User: The target is lipoprotein LprG from Asanoa hainanensis, possibly just one domain, and the binder is a nanobody.

Target: MQDSVKLVYAERAFTMEVRLRLDGDLVSRVTVDTDLDADAMQGTMESADGKTRMVRIGDEVFVASDPKKQNAWLRIDLDKLSATSPLRASLDVNAQWGILAGLVSIDEQAGVLYGGTVDLKKAVDAATSASEKAALQRVADFAQNPSAVPLSADLDLAGRLVRMSYTVQTTEGEVYTSLTVTAPAKLSIKAPNPRSVTEATAAHYRLL

Starting nanobody: EVQLVESGGGLVQAGGSLRLSCVASGIKSNMFAMAWYRQPPGNERDWVATIFVITKDYADSVKGRFTVSRDNAKNTLYLQMNSLEPEDTATYYCWDILRDIWGQGTLVTVSS

Predicted structure:
Amino acid sequence: MQDSVKLVYAERAFTMEVRLRLDGDLVSRVTVDTDLDADAMQGTMESADGKTRMVRIGDEVFVASDPKKQNAWLRIDLDKLSATSPLRASLDVNAQWGILAGLVSIDEQAGVLYGGTVDLKKAVDAATSASEKAALQRVADFAQNPSAVPLSADLDLAGRLVRMSYTVQTTEGEVYTSLTVTAPAKLSIKAPNPRSVTEATAAHYRLL
Amino acid sequence: EVQLVESGGGLVQAGGSLRLSCVASGIKSNMFAMAWYRQPPGNERDWVATIFVITKDYADSVKGRFTVSRDNAKNTLYLQMNSLEPEDTATYYCWDILRDIWGQGTLVTVSS
């Protein structure tokens, strides 16, 4: 699996879509385009009824409010976020792959289809950044059975990881996370108009 | 324009319970990152609870007594407050963190 993840990064641009379901109901869909050479990201976070847009360029993060509120981009300085910030973790692509470091078993099931089991404590211990470690720890704390999380992974014909999913049982219900990786169309990621930007406050930095 | 409206405040005796509601009006809010704050009389706003997607976090002073939850179908954020004490007396506000939108507040008074 580590070599399959390296092939994702060898594509200097990629799109990741993360879907989260609670007891089968779609809670969120996050779609992020990443351009590694430009050090930039753009994306959306959706529910059935609404969409929030995001752009990151270097250390500047911009989050749009309601689509009808045209002057409401919030600018967040990534360097002011705590090392364990949930937002920092969301912007860290490694946080999505970090669960794979906890694999205790994985077996080919049908060609490029793999099934396995993850120990979340092993994944937490293997984390390479504070934000990745904090994100994995939140999943481990939430899980009722953190030592045995079922995981599926799909590769393309080149061996690149293109889909991953896992199921966590929690006191709030069954949480199913699925991630897909695709090649984006040509990317041109740009900061929003400065006239449309409001600065994040101390309250934002305390919670984000 | 999206607005947040809190309700469910009122007068309650110590040891009692209340459930606060925060409803987004206008176009339906994407309530992924929401918080409850409270402002005791004559004091600054204090953080109470956060819900980030499904992950919940609480101020130490309310852990075990308060529960934040969300009903996406109703576009409503809840704060269930149990075992209330006089020091919980405050105006309670909801906050859509990413949109930077605050509600107008709902007053909770806990009598001894």

Where is the site?

Model: It spans strands bearing Leu20, Ser28 and Met45, the Ser47 to Lys51 loop, and a helical stretch around His204 and Leu207. Numbering is sequential along each chain, without an antibody scheme. All structures and binding effects here are computed, not measured. Each step is compared with the reference, the best design so far.

User: The binder's Trp95, in CDR3, rests against target Ala203, His204 and Leu207. What does p.Trp95Arg do?

Model: It is predicted to weaken binding greatly, leaving no reliable placement for the nanobody. A flexible, charged chain probably cannot replace the broad ring against this helix.

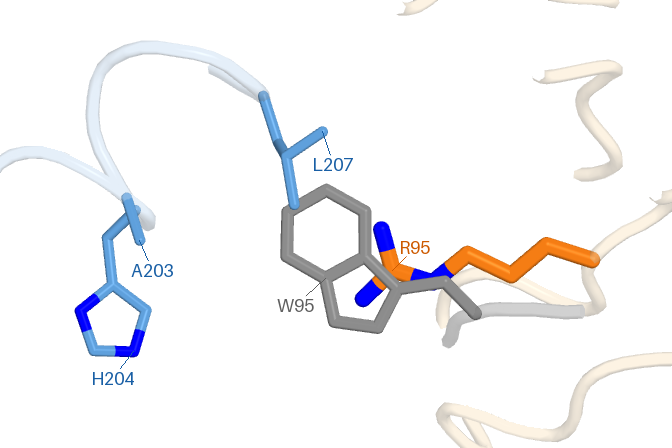
The p.Trp95Arg mutation near Ala203, His204 and Leu207, with the old side chain gray, the new orange and target residues blue. The close-ups each come from a single predicted structure, whose polar contacts are dashed; some don't hold up in repeat predictions, and the text doesn't count them.

User: Next come p.Ile54Leu and p.Ile97Arg together. CDR2's Ile54 contacts target Leu20, Phe142 and Val175. CDR3's Ile97 contacts target Leu207 and Leu208, and its backbone hydrogen-bonds to His204.

Model: The pair is predicted to weaken binding sharply, and the docking becomes uncertain. Altered shape or added charge could upset these hydrophobic patches, but neither mutation can be singled out.

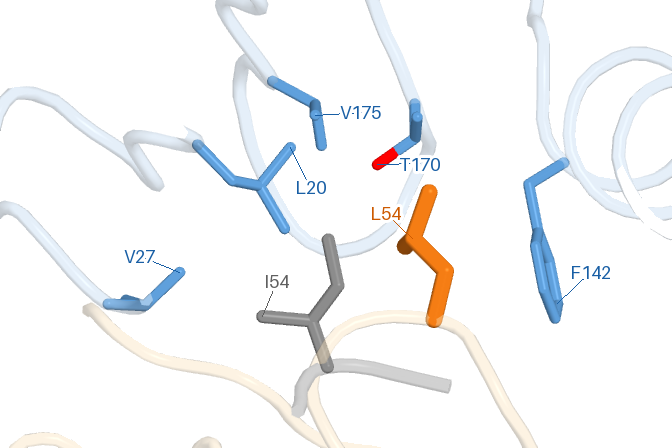
The p.Ile54Leu mutation among target Leu20, Val27, Phe142 and Val175.

User: Val53 in CDR2 only grazes target Leu20, Val27 and Ser28. What about p.Val53Tyr?

Model: A large weakening of binding is predicted, with no trustworthy arrangement. There may be too little room for a ring.

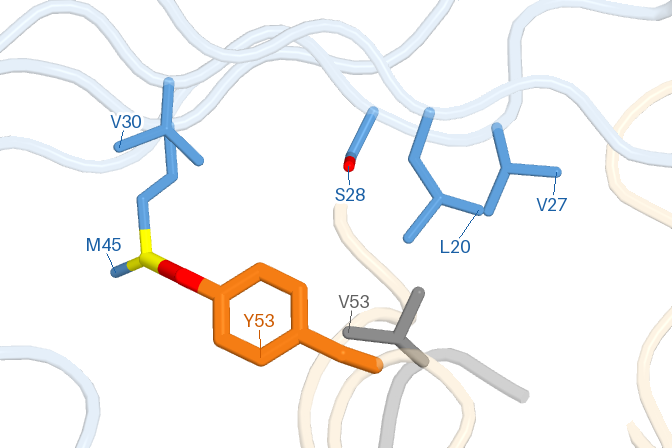
The p.Val53Tyr mutation beside target Leu20, Val27 and Ser28.

User: And p.Ile97Leu alone, where isoleucine meets target His204, Leu207 and Leu208?

Model: This is predicted to weaken binding severely, again without a dependable complex. Leucine is similarly hydrophobic, so isoleucine's branching near the backbone probably matters.

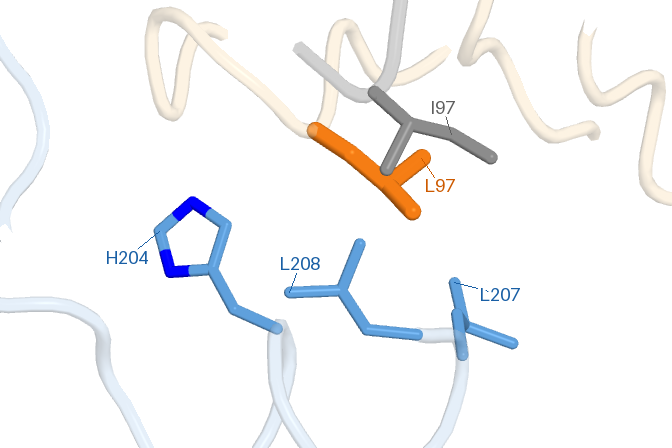
The p.Ile97Leu mutation near target His204, Leu207 and Leu208.

User: Lys28 in CDR1 forms a salt bridge with target Asp49. How does p.Lys28Thr fare?

Model: It is predicted to strengthen binding and joins the reference. Thr28 has no lasting target contact here, but binder Phe52 gains target Leu87, and binder Thr55 gains target Arg138. The salt bridge appears dispensable, and the nanobody may settle better without it.

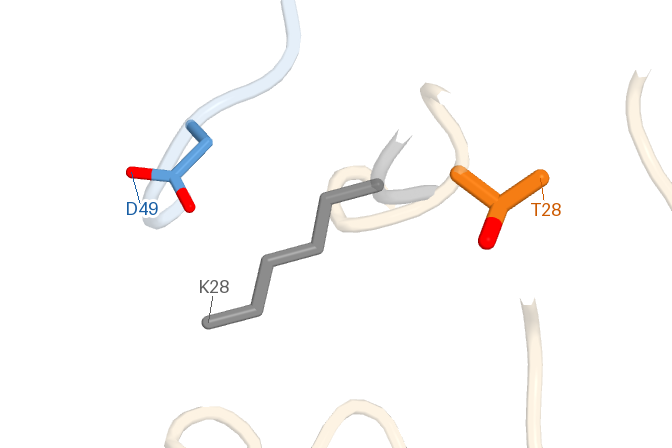
The p.Lys28Thr mutation beside target Asp49.

User: Arg99 in CDR3 lies against target Ser65 and hydrogen-bonds to its backbone. What follows from p.Arg99Gly?

Model: Binding is predicted to strengthen, so Gly99 is kept. It hardly reaches Ser65, while binder Phe32 gains contact with target Ser47. Shedding a long side chain may ease the fit.

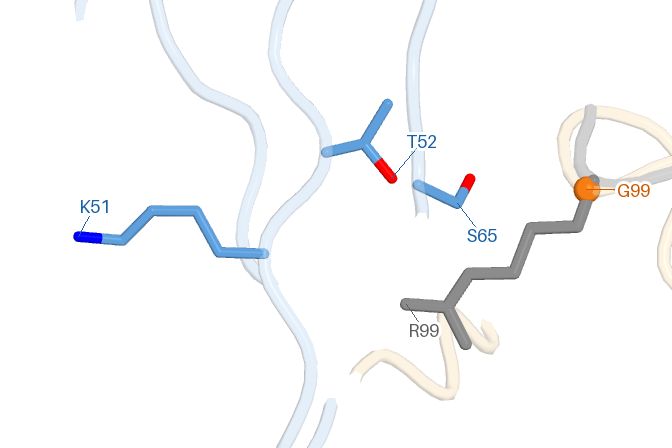
The p.Arg99Gly mutation near target Lys51, Thr52 and Ser65.

User: Its neighbour Asp100 touches and hydrogen-bonds to target His204. What about p.Asp100Gly?

Model: That is predicted to weaken binding greatly. Gly100 only brushes His204. Binder Phe32, Phe52 and Asn75 also lose contacts with target Val30, Leu87 and Asp49, respectively, suggesting that this side chain steadies the wider interface.

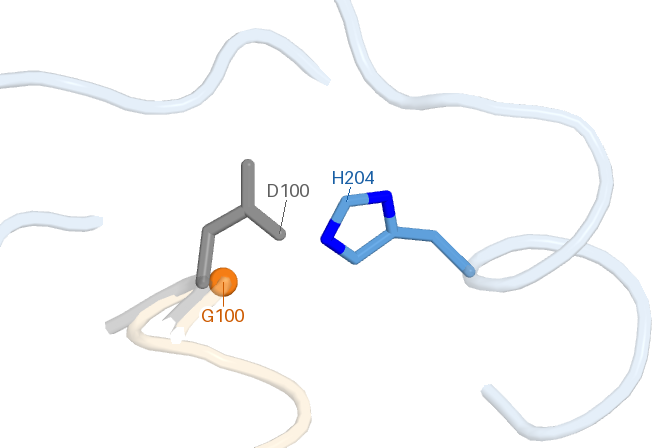
The p.Asp100Gly mutation beside target His204.

User: Consider p.Phe32Lys with p.Ile54Tyr. CDR1's Phe32 contacts target Val30, Met45 and Ser47, with a backbone hydrogen bond to Ser47. Ile54 sits against target Leu20, Phe142 and Val175.

Model: Together they are predicted to weaken binding drastically, and no convincing complex emerges. Charge at one hydrophobic patch, bulk at the other, or both could be responsible.

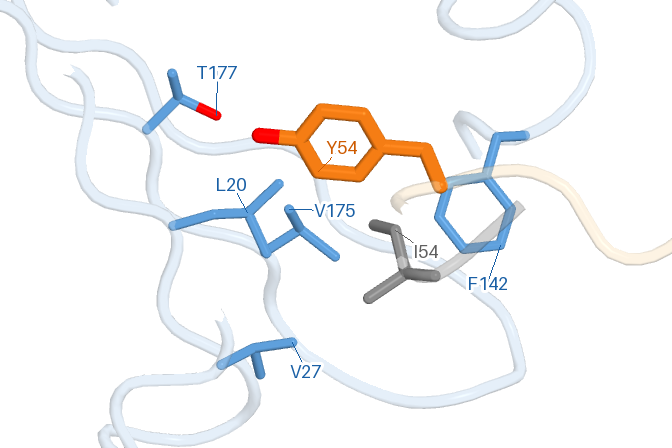
The p.Ile54Tyr mutation, laid onto the earlier design's pose, among target Leu20, Val27, Phe142 and Val175.

User: Gly99 scarcely meets target Ser65. Does p.Gly99Ala matter?

Model: Predicted binding is essentially unchanged, and glycine stays. Alanine is similarly remote from Ser65, though binder Phe32 loses its packing against target Ser47. Either small residue seems acceptable.

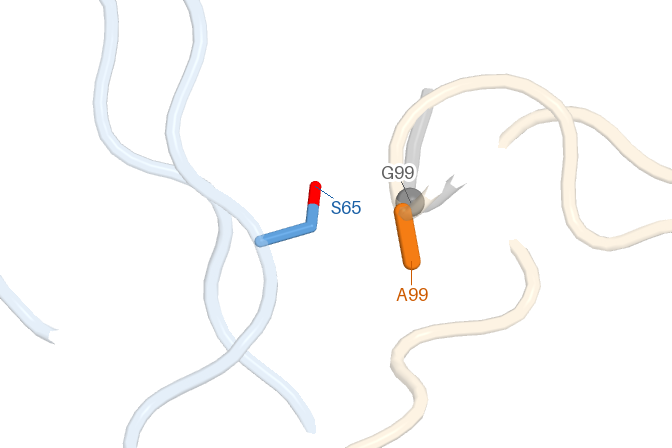
The p.Gly99Ala mutation near target Ser65.

User: How about p.Asp100Asn, given aspartate's hydrogen bond to target His204?

Model: It is predicted to leave binding about the same, so Asp100 remains. Asparagine lies against His204 without that bond, suggesting that size and shape count more than charge.

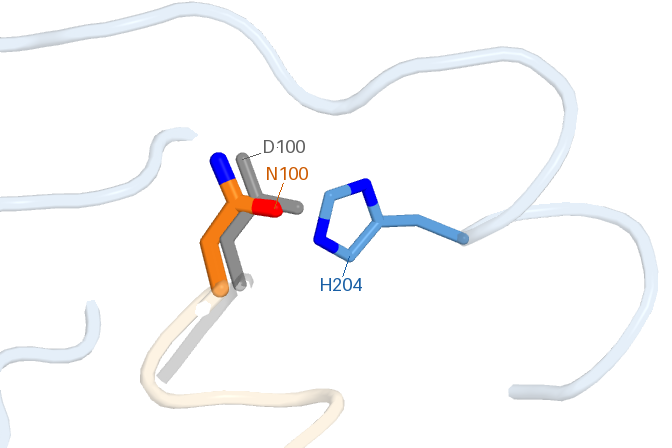
The p.Asp100Asn mutation beside target His204.

User: Leu98 in CDR3 touches target Val63 and Leu208. What happens with p.Leu98Phe?

Model: The mutation is predicted to weaken binding. The ring keeps both partners and adds target Met45, but binder Asn72 loses target Ala48, and binder Asn75 loses its hydrogen bond to target Asp49. The bulk may nudge the framework away from that loop.

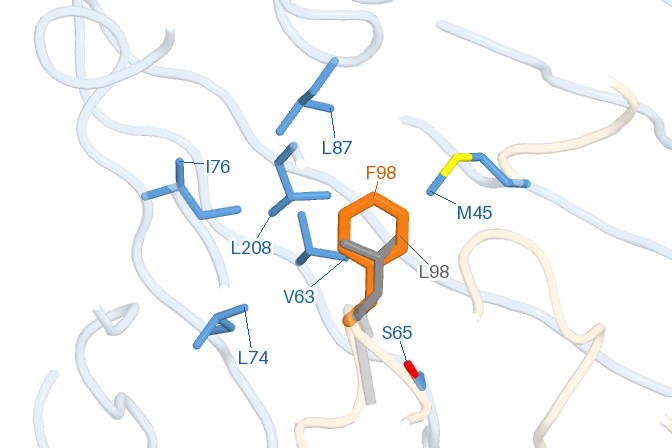
The p.Leu98Phe mutation near target Met45, Val63 and Leu208.

User: Ala33 in CDR1 skims target Leu208. And p.Ala33Arg?

Model: Weaker binding is predicted. Arginine finds no stable partner. Binder Met31 gains target Asp49, but binder Phe32 loses target Val30, and binder Phe52 loses target Pro86 and Leu87. The long, charged chain probably disturbs the aromatic packing nearby.

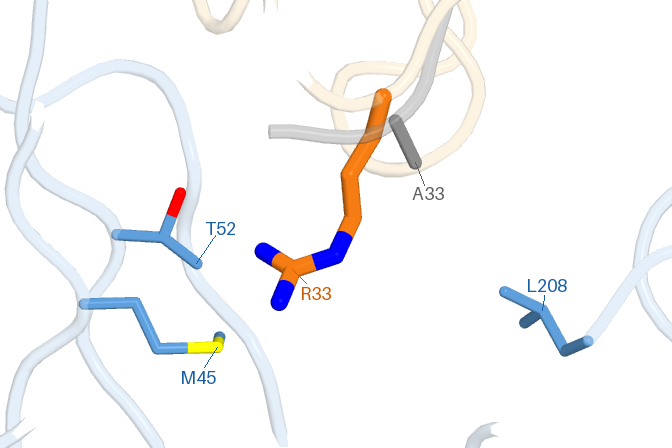
The p.Ala33Arg mutation near target Met45, Thr52 and Leu208.

User: What does p.Asp100Glu do where aspartate hydrogen-bonds to target His204?

Model: It is predicted to weaken binding. Glutamate touches His204 without the bond. Asparagine also lacks it at no evident cost, so the extra length is the likelier problem.

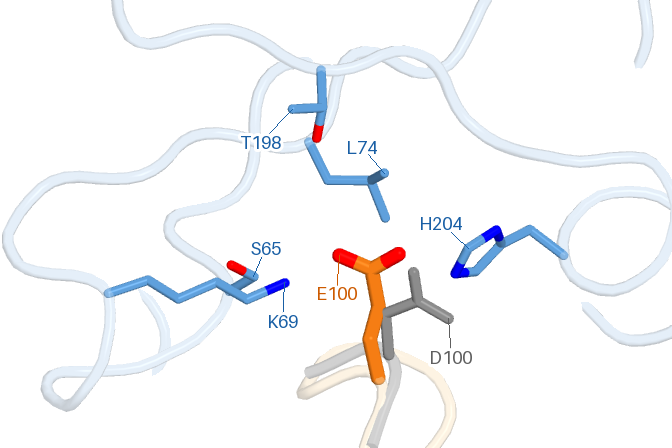
The p.Asp100Glu mutation with target Ser65, Leu74 and His204.

User: Back to Val53, in faint contact with target Leu20, Val27 and Ser28. What about p.Val53Asn?

Model: This is predicted to strengthen binding and enters the reference. Asn53 hydrogen-bonds to target Ser28, so a compact polar group seems to suit the spot. Binder Asn30 and Asn72 gain contacts with target Ser47, and binder Leu98 with target Thr52, though binder Asn75 loses its bond to target Asp49.

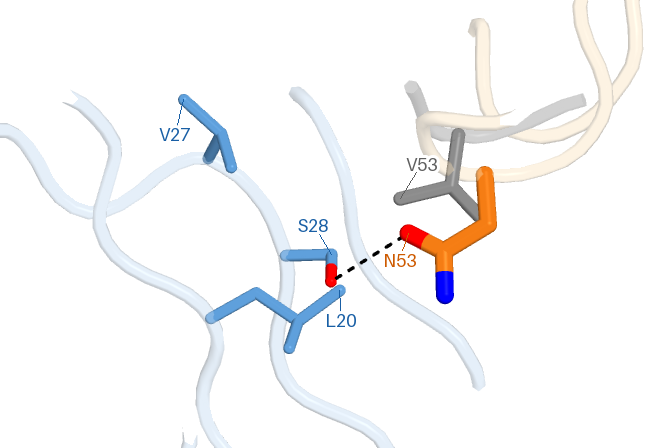
The p.Val53Asn mutation beside target Leu20, Val27 and Ser28.

User: Now take p.Asn30Ser with p.Thr55Ile. CDR1's Asn30 hydrogen-bonds to target Thr52 and the backbones of Met45 and Ser47, and touches Gly50 and Lys51. CDR2's Thr55 leans on target Arg138.

Model: The combination is predicted to strengthen binding, and both are carried forward. Ser30 keeps target Lys51 and Thr52 as partners and bonds backbone to backbone with Ser47 and Ala48, while Ile55 stays against Arg138. Binder Met31 and Phe32 lose their bonds to target Ser47, but Phe32, Ile54 and Asn75 gain target Ser28, Val27 and Asp49, respectively. Serine may fit the loop more closely, or isoleucine may better cover arginine's hydrocarbon stem; their contributions cannot be separated.

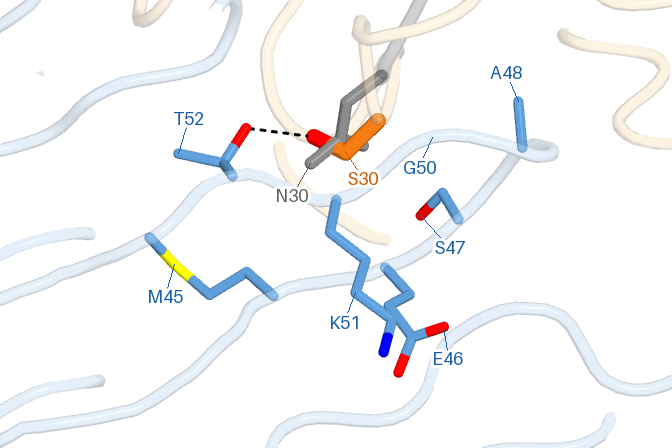
The p.Asn30Ser mutation along target Ser47, Ala48, Lys51 and Thr52.

User: Ile27 in CDR1 lightly brushes target Asp49 and Gly50. What comes of p.Ile27Asn?

Model: Little change in binding is predicted, and Ile27 stays. Asparagine makes the same faint contacts, so the position seems peripheral.

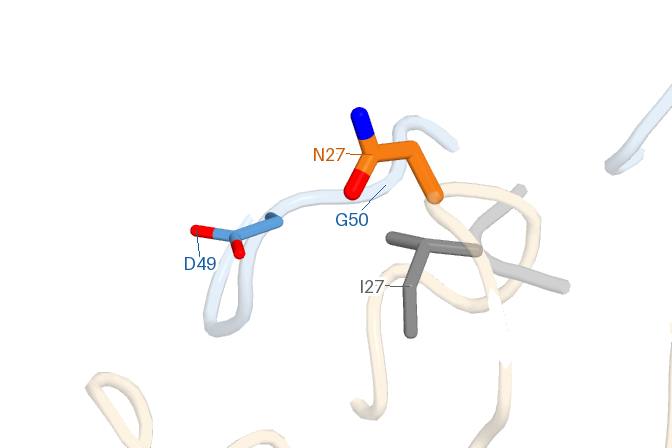
The p.Ile27Asn mutation near target Asp49 and Gly50.

User: Asn53 hydrogen-bonds to target Ser28. How does p.Asn53Leu compare?

Model: It is predicted to weaken binding. Leucine trades that bond for contact with target Leu20. Binder Ser30 gains target Glu46 but loses its backbone bonds to Ser47 and Ala48, and binder Met31 loses target Ala48. The polar link may help keep CDR1 aligned.

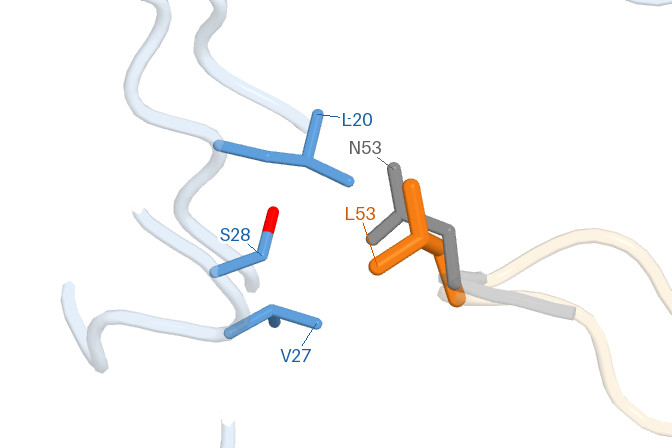
The p.Asn53Leu mutation beside target Leu20, Val27 and Ser28.

User: In the current reference, Thr28 touches target Asp66. What about p.Thr28Met?

Model: Predicted binding holds roughly steady, so threonine remains. Methionine contacts target Asp49 instead, suggesting that this position tolerates different uncharged side chains.

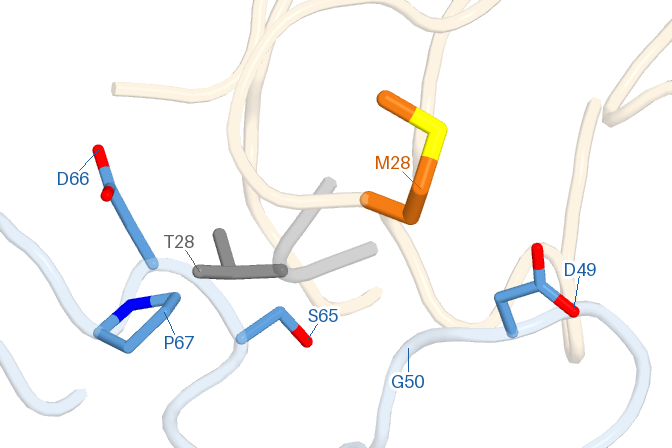
The p.Thr28Met mutation near target Asp49 and Asp66.

User: Which design is best overall?

Model: The one carrying p.Lys28Thr, p.Asn30Ser, p.Val53Asn, p.Thr55Ile and p.Arg99Gly. It is predicted to bind far more strongly than the starting nanobody, with a confidently modelled interface.

Final nanobody: EVQLVESGGGLVQAGGSLRLSCVASGITSSMFAMAWYRQPPGNERDWVATIFNIIKDYADSVKGRFTVSRDNAKNTLYLQMNSLEPEDTATYYCWDILGDIWGQGTLVTVSS

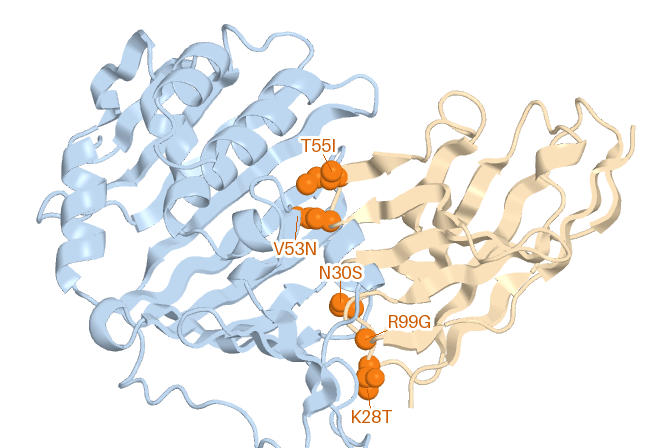
The whole final complex, with the target pale blue, the binder pale orange and side chains that differ from the start as orange spheres.

User: So what does this target want from a binder?

Model: The predictions favor hydrophobic anchors of particular shapes. Binder Trp95 and Ile97 cover the target's His204 to Leu208 stretch, with Leu98 reaching target Val63. Framework Tyr37 and Trp47 also contact target Leu207, and binder Phe52 meets target Pro86 and Leu87, though these positions are untested. Binder Phe32 sits against target Val30 and Met45, and binder Ile54 against target Leu20, Phe142 and Val175, but both are varied only in paired mutations.

Around those anchors, the predictions favor compact residues on the binder: asparagine at 53 for target Ser28, aspartate or asparagine at 100 for target His204, glycine or alanine at 99, and an uncharged residue at 28. Ser30 along the target's Ser47 loop and Ile55 against its Arg138 are favored as a pair.

They argue against arginine at binder positions 33, 95 and 99, aromatic rings at 53 and 98, leucine at 53 and 97, and either removing or lengthening the side chain at 100.